Researcher: A phenylalanine on a strand of the GrpE protein homolog from Mesangiospermae marks this site, with hydrophobic neighbours around it and a charged helix nearby. The binder is a nanobody, and numbering runs sequentially along each chain rather than by an antibody scheme.

The target sequence is: MLQNFAKSLLDVADNLERASSVVKESFSKIDASKDSVGAVPLLKTLLEGVEMTEKLLLEVFRKFGVEKYDPTNEQFDPHRHHAVFQIPDASKPPGTVAVVLKPGYMLYNRIIRPAEVGEQQ

The starting nanobody is: QVQLVESGGGLVQAGGSLRLSCAASGRNVRIKYAGWFRQAPGKEREIVGAINVFFGTTYYADSVRGRVTISRDYAQNTVYLQMNSLKPEDTAVYYCAAYIEPLDAPDSDFPEKLYWGQGTQVTVSS

Predicted starting complex, target first:
């Protein structure tokens, strides 16, 4: 079933996202003017390759109706979201998604992975 | 069996800084998400902030925004709470809570639930 195959690939999407995020964070700390061996251009090329691979995977997902879902600031919906933490802050509207800790995925209109969130009480 | 252990609490003067640590003990496990909470005497427990350890995504409560930073050491399976510009109203017991996953993908003996530490006292004196 396409749903089970797509579910199995979500971890691949997560690891590509992590790889690009880690490299971007590390790259921002490198002083290119002190790079005497040419490492910065190589890292930039690698990062672009990782980013393109991630983009292509998400495009393949999209072609088959699989879309990433980030519900930040949306109303909490237990059919679409899994609350990992409750945020007891009376100064904010209760029942909204305050933070997305792990993005969700949909297959057309069906949730195949709920977003894991911090919900405002 | 898994335990969360907080450390780094203590007495500090107002305006000072303190760094709390939360380490998961247990073989072949990793913190997936973590939250820092605090409870002052006679008050309800409140969130201080949270982190997705994998992506590094963080959240901070408005009451502490700009004064605290949550970070992690992925290799040491540890999450940190750096608190700066401490005020007497920051006095509380601080708790770490975490969702923990096995490093080996199939481990049916490992319950998916939120684990809580025992807490560490932070006291801010004027």
């Amino acid at each position: 079933m396409l749903q089970n195959f797509a579910k199995s690939l979500l971890d691949v999407a997560d690891n590509l996202e992590r790889a690009s995020s880690v490299v971007k964070e590390s790259f921002s700390k490198i002083d290119a003017s002190k790079d005497s061996v040419g490492a910065v251009p190589l890292l930039k090329t690698l990062l672009e390759g990782v980013e393109m691979t991630e983009k292509l995977l998400l495009e393949v997902f999209r072609k088959f109706g699989v879309e990433k879902y980030d519900p930040t600031n949306e109303q909490f919906d237990p059919h679409r979201h899994h609350a990992v933490f409750q945020i007891p802050d009376a100064s904010k509207p209760p029942g909204t998604v305050a933070v997305v800790l792990k993005p969700g995925y949909m297959l057309y209109n069906r949730i195949i992975r709920p977003a894991e969130v911090g919900e405002q009480q | 069996q898994v335990q969360l252990v907080e450390s780094g609490g203590g007495l500090v003067q107002a305006g000072g800084s303190l760094r709390l640590s939360c380490a998961a003990s247990g073989r072949n496990v990793r913190i997936k998400y973590a939250g820092w909470f605090r409870q002052a005497p006679g008050k309800e427990r409140e969130i201080v902030g949270a982190i997705n350890v994998f992506f590094g995504t963080t959240y901070y409560a408005d009451s502490v925004r700009g004064r605290v930073t949550i970070s992690r050491d992925y290799a040491q399976n540890t999450v940190y709470l750096q608190m700066n510009s401490l005020k007497p109203e920051d006095t509380a017991v601080y708790y770490c809570a975490a969702y923990i996953e096995p490093l080996d993908a199939p481990d049916s003996d490992f319950p998916e639930k939120l684990y809580w530490g025992q807490g560490t006292q932070v006291t801010v004196s004027s």

How do they meet?

Modeller: All the structures and binding effects discussed here are computed predictions, and none is measured. That phenylalanine, target F85, lies against binder Y33, F37, A50 and L114. Binder F54 and F55, in CDR2, reach the target helix carrying D14, N15, E17 and R18.

Researcher: What does K32S do in CDR1?

Modeller: Predicted affinity increases, and the change enters the parent sequence. The lysine sits near target K102, positive against positive, while serine makes no lasting contact. Relief of that repulsion probably explains the gain. Binder F55 also settles against K102, although binder Y74 leaves target R18.

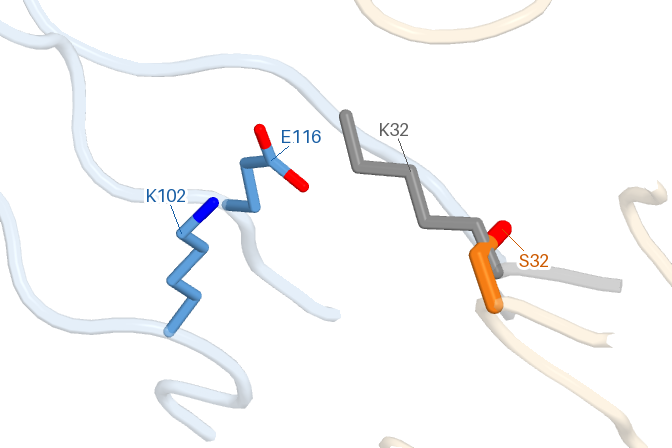
K32S near target K102 and E116, with the old side chain gray, the new one orange and target residues blue. The close-ups each come from a single predicted structure, whose polar contacts are dashed; a bond that most other predictions lack is treated as absent in the text.

Researcher: And G35K, also in CDR1?

Modeller: It scores far below the parent sequence, so glycine stays. G35 just grazes target F85, which suggests little room for a long, charged side chain. The variant has no reliable placement on the target, so crowding is only an inference.

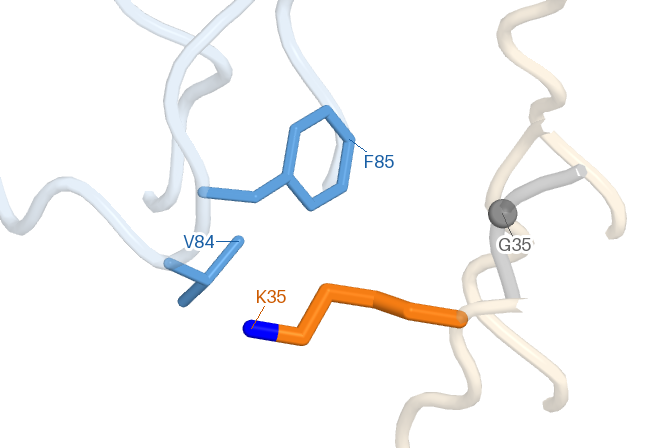
G35K with target V84 and F85.

Researcher: How does E101P in CDR3 fare?

Modeller: It ranks higher and is carried forward. Neither residue holds a contact with the target, though binder Y74 returns to target R18. Proline may restrict the loop to a useful shape, but the contacts do not establish the cause.

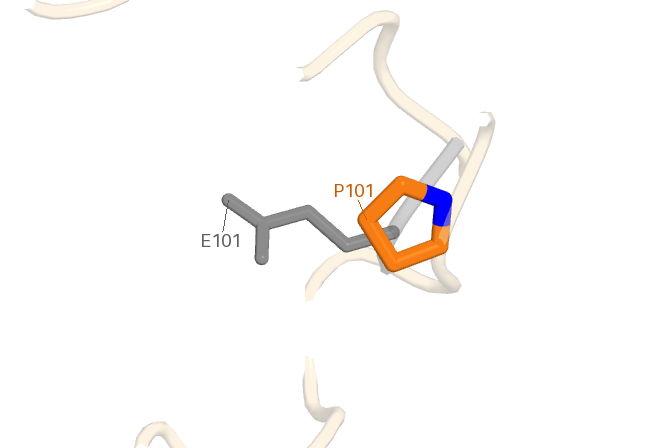
E101P, with no target residue near enough to draw.

Researcher: What about F55Y in CDR2?

Modeller: The variant is predicted to bind more weakly and is set aside. Phenylalanine rests against target D14, E17, K102 and P103, and its backbone hydrogen-bonds to target S21. Tyrosine trades the D14 packing for a hydrogen bond and loses the S21 bond. A hydroxyl must give up water to enter an interface, and the new bond may not repay that cost.

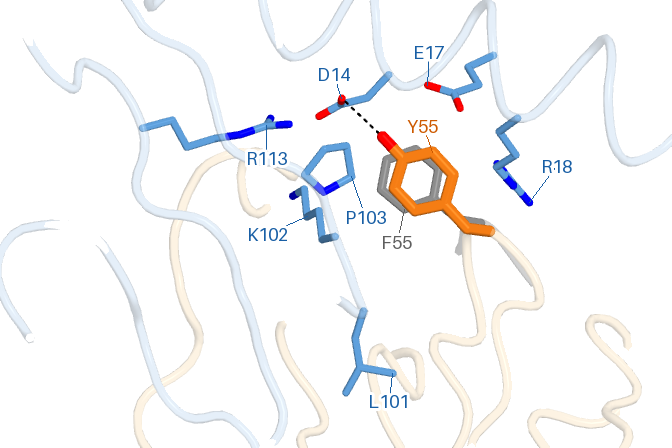
F55Y among target D14, E17, K102 and P103.

Researcher: Back in CDR1, what happens with Y33N?

Modeller: It outperforms the parent sequence in silico and is kept. Tyrosine lies across target V84, F85, L101 and E116 and hydrogen-bonds to E116. Asparagine preserves that bond and the V84 and L101 contacts, so a compact polar group seems sufficient. The contacts don't explain why it does better, since binder I47 also leaves target I87 and binder N52 loses its bond to the L101 backbone.

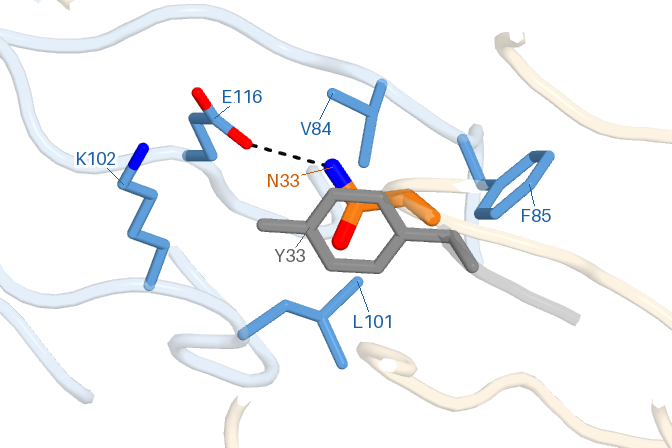
Y33N beside target V84, F85, L101 and E116.

Researcher: What is the effect of D107N in CDR3?

Modeller: Predicted affinity is about the same, and D107 remains. Aspartate has no persistent target partner, and asparagine only brushes target D11. The charge appears to matter little at this fringe of the interface.

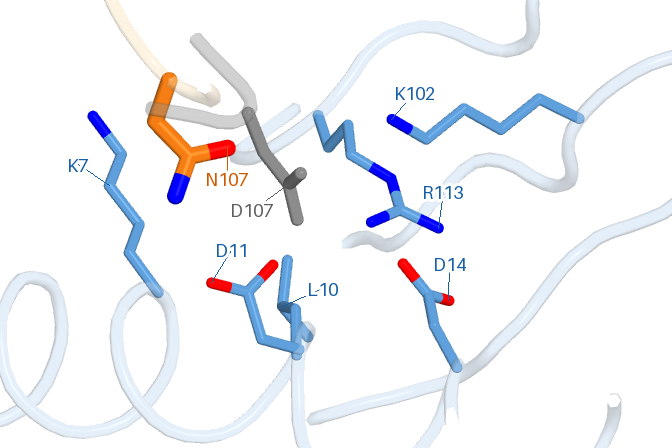
D107N with nearby target residues including K7, D11 and D14.

Researcher: And N52D in CDR2?

Modeller: Predicted affinity decreases sharply, so the change is dropped. Both side chains touch target L101, but aspartate brings a negative charge close to target E116, and binder N33 loses contact with L101. Because the two residues are nearly the same shape, repulsion is the likely cause. A new hydrogen bond from binder Y59 to the backbone of target P88 does not make up for it.

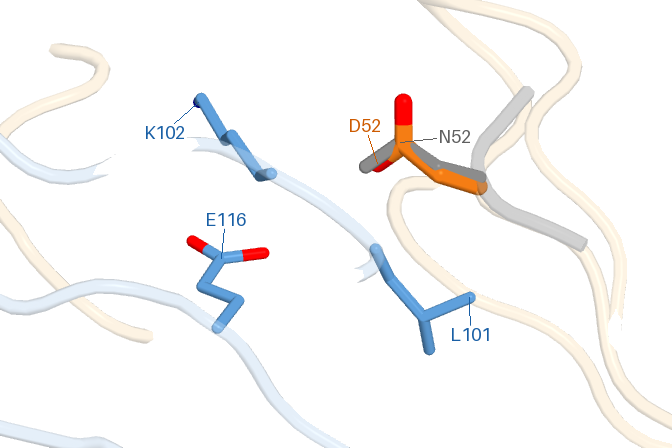
N52D near target L101, K102 and E116.

Researcher: Where does F110R in CDR3 rank?

Modeller: Roughly level with the parent sequence, which stays as it is. Phenylalanine leans on target H82, V84 and E116, whereas arginine finds no stable partner. Binder L114 also leaves target F85, and binder E112 approaches the like-charged E116. These losses look costly, and the contacts don't explain why the ranking holds.

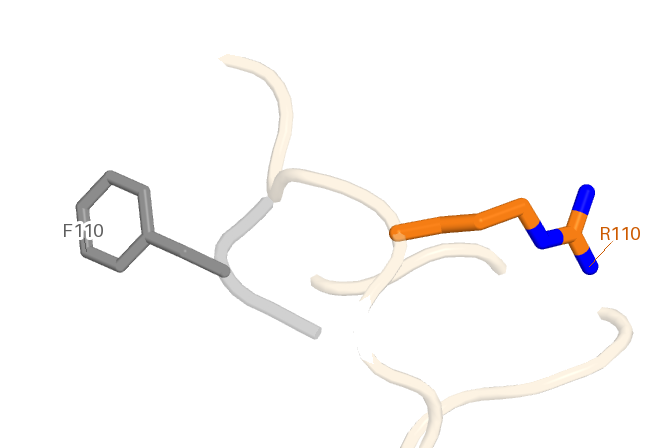
F110R, with the old binder overlaid on the new pose and no target residue near enough to draw.

Researcher: What about Y99I in the same loop?

Modeller: It is predicted to bind much more weakly and is not kept. Binder Y99 fits against target V84 and F85 and hydrogen-bonds to the V84 backbone. Isoleucine retains only the V84 packing, and binder F110 lets go of target H82 and E116. The shorter, nonpolar side chain apparently cannot replace a ring that offers both reach and a hydroxyl.

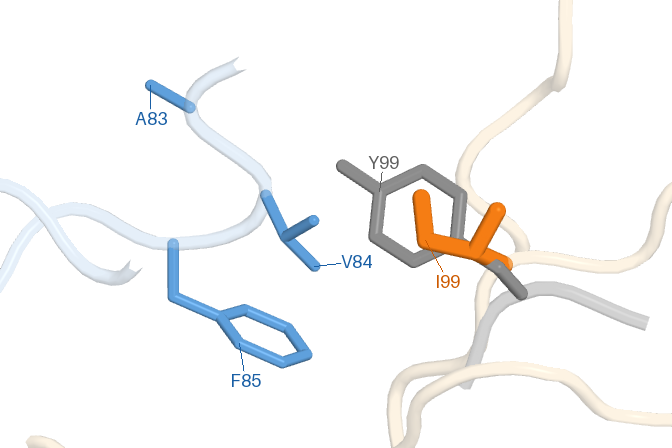
Y99I beside target A83, V84 and F85.

Researcher: How does T58A in CDR2 compare?

Modeller: It scores about the same, and threonine stays. T58 only skims target V99, so alanine probably has little to lose. Elsewhere, binder R72 gains a salt bridge with target E25 while binder T57 slips off target L101, with no evident net effect.

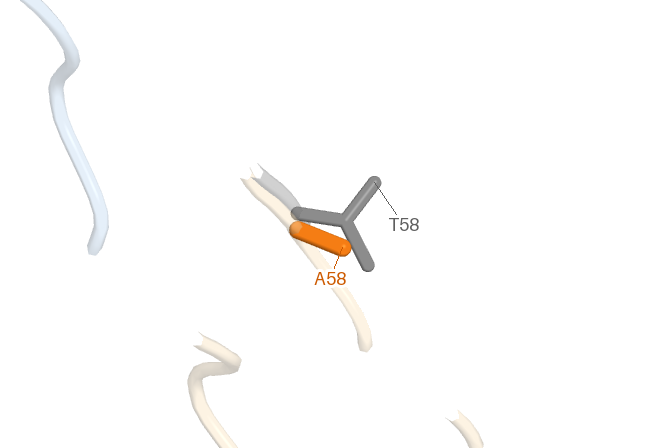
T58A, with no target residue within drawing range.

Researcher: What does F55Y do now that the parent sequence carries N33?

Modeller: It ranks lower again, and F55 stays. Tyrosine keeps target E17, K102 and P103 but once more exchanges D14 packing for a hydrogen bond. The salt bridge from binder R72 to target E25 appears without rescuing it. The hydroxyl seems unfavorable in both backgrounds.

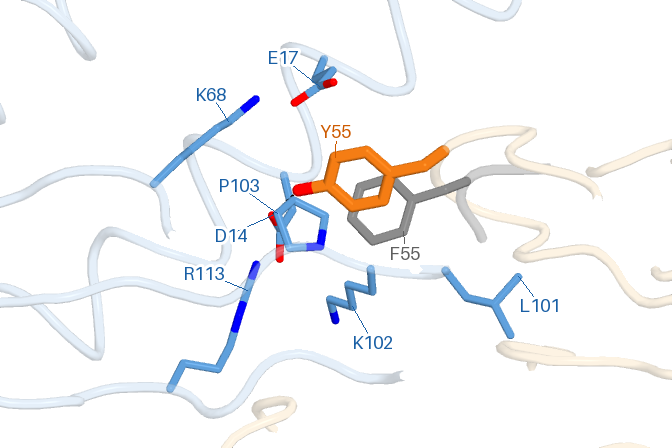
F55Y with target residues including D14, E17, K102 and P103.

Researcher: And T57I, a little further along CDR2?

Modeller: Predicted affinity is essentially unchanged, so T57 remains. Both branched side chains rest on target L101. Binder N52 regains its bond to the L101 backbone, while binder L114 loses target F85. Extra hydrophobicity here seems to add little.

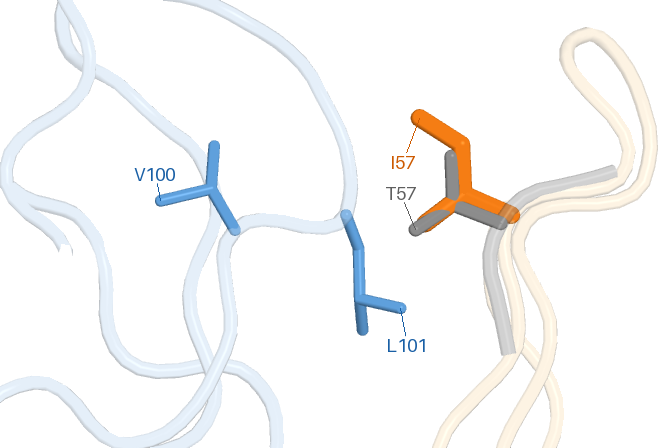
T57I next to target V100 and L101.

Researcher: What comes of F110Y in CDR3?

Modeller: It ranks alongside the parent sequence and is not adopted. Either ring contacts target H82, V84 and E116. Together with the arginine variant, this suggests a tolerant position: a residue can touch the target without being needed.

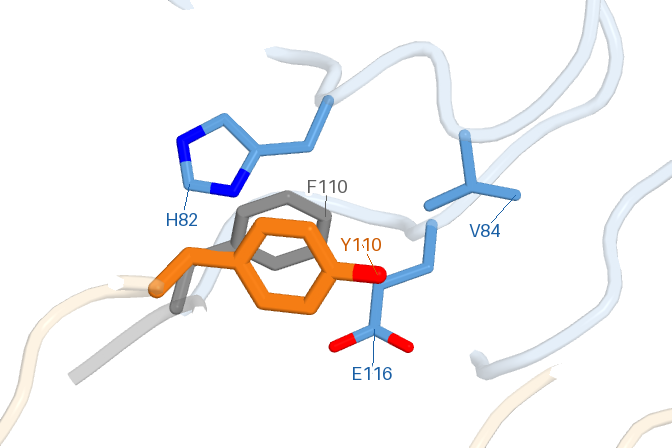
F110Y against target H82, V84 and E116.

Researcher: What about F55L in CDR2?

Modeller: It underperforms in silico and is discarded. Leucine keeps target E17 and K102 but no longer reaches D14 or P103. Its backbone bonds to target S21, and binder I47 regains target I87, yet these apparently cannot replace the breadth of a flat ring.

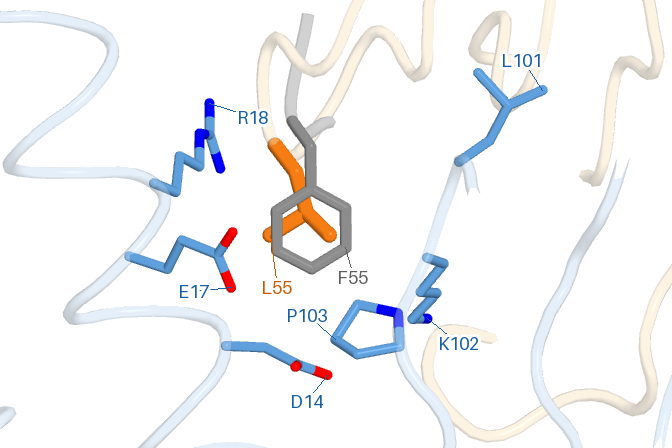
F55L among target D14, E17, K102 and P103.

Researcher: And F54V next door?

Modeller: Predicted affinity decreases, so F54 stays. Its ring spreads over D14, N15 and R18 on the target helix, and its backbone hydrogen-bonds to R18. Valine keeps only the R18 packing. Even charged and polar residues offer carbon surfaces, and valine is probably too small to cover them.

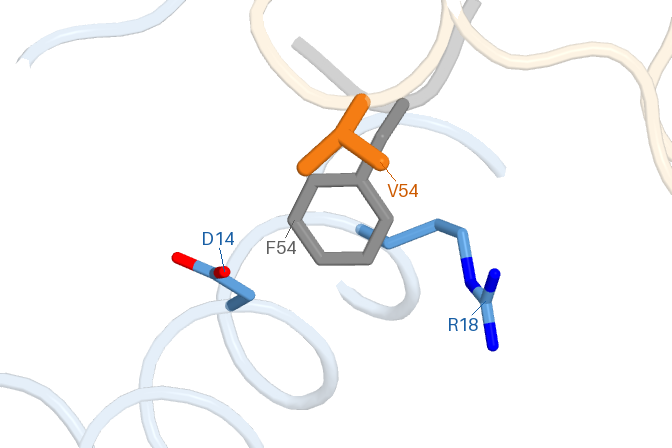
F54V near target D14 and R18, with the old binder overlaid on the new pose.

Researcher: How does Y99L do in CDR3?

Modeller: It ranks far lower, and tyrosine is retained. Like isoleucine, leucine touches target V84 but loses F85 and the bond to the V84 backbone. Binder N33 also loses its packing against target V84 and L101, and binder L114 leaves F85. Both aliphatic variants suggest that hydrophobicity alone is insufficient here.

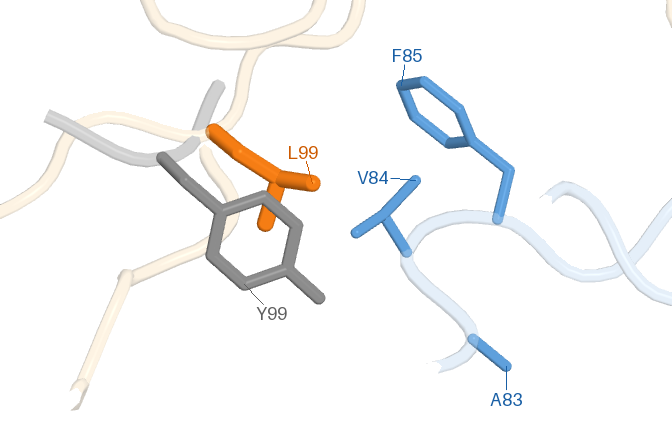
Y99L with target A83, V84 and F85.

Researcher: What does G35T do in CDR1?

Modeller: Predicted affinity decreases steeply, and the parent sequence keeps glycine. Where glycine grazes target F85, threonine lightly touches V84 as well. Meanwhile binder F37 loses F85, binder N33 loses target L101, and binder Y99 loses its bond to the V84 backbone. As with lysine, added bulk plausibly stops the surrounding residues from seating.

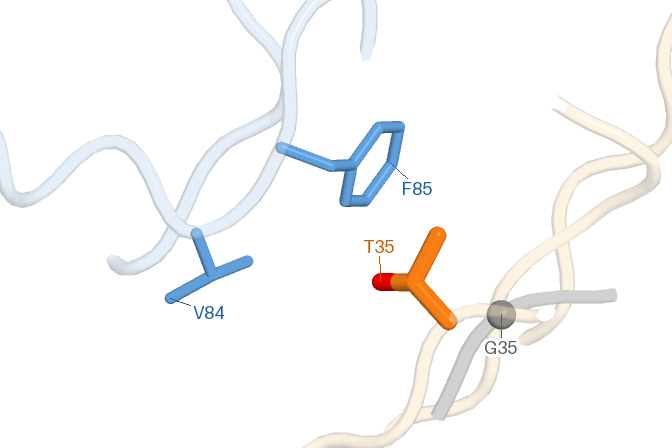
G35T beside target V84 and F85.

Researcher: And F55I in CDR2?

Modeller: It scores below the parent sequence and is left out. Isoleucine behaves like leucine, holding target E17 and K102 and gaining a backbone bond to S21 while losing D14 and P103. Every replacement tried here gives up packing against D14, which may be their shared weakness.

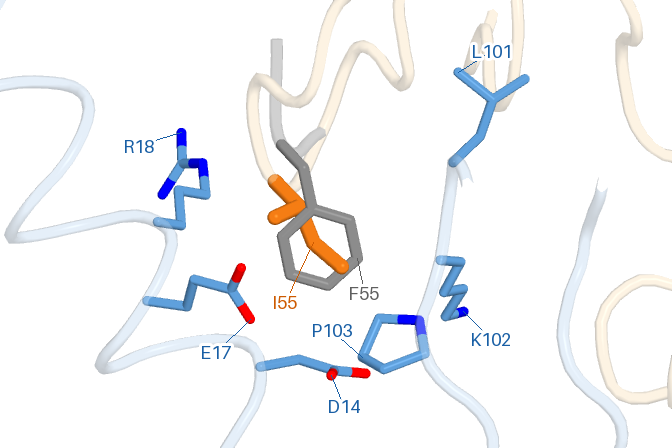
F55I near target D14, E17, K102 and P103.

Researcher: Which design is best overall?

Modeller: The one carrying K32S, Y33N and E101P. It is predicted to bind far more tightly than the starting nanobody, and its interface is modelled with confidence.

Its sequence is: QVQLVESGGGLVQAGGSLRLSCAASGRNVRISNAGWFRQAPGKEREIVGAINVFFGTTYYADSVRGRVTISRDYAQNTVYLQMNSLKPEDTAVYYCAAYIPPLDAPDSDFPEKLYWGQGTQVTVSS

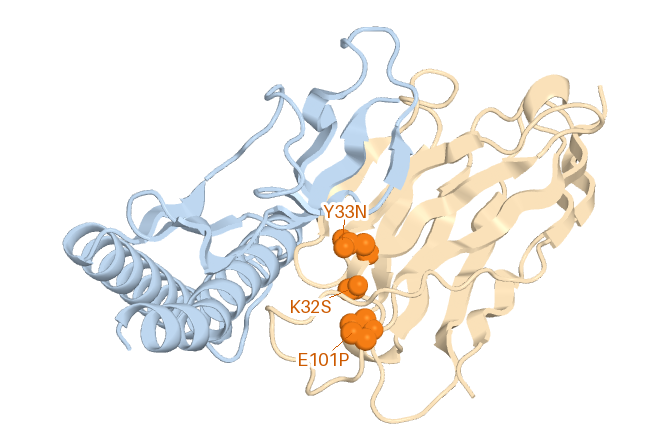
The whole final complex, with the target pale blue, the binder pale orange and side chains that differ from the start as orange spheres.

Researcher: What does this target want from a binder?

Modeller: The predictions favor a close fit around target V84 and F85, with tyrosine at binder position 99 for packing and a bond to the target backbone, and glycine at 35 to leave room. Binder F37, I47, A50 and L114 also surround F85, and Y59 covers target I87 and V99, though no variant tests them. On the helix side, they favor phenylalanine at binder positions 54 and 55.

Near target K102 and E116, neutral polar binder residues are preferred: serine at 32, and asparagine at 33 and 52. Proline is favored at binder position 101 without direct contact, while 57, 58, 107 and 110 tolerate the changes tried. The predictions argue against lysine at 32, aspartate at 52, bulk at 35, an added hydroxyl at 55, and aliphatic replacements for the rings at 54, 55 and 99.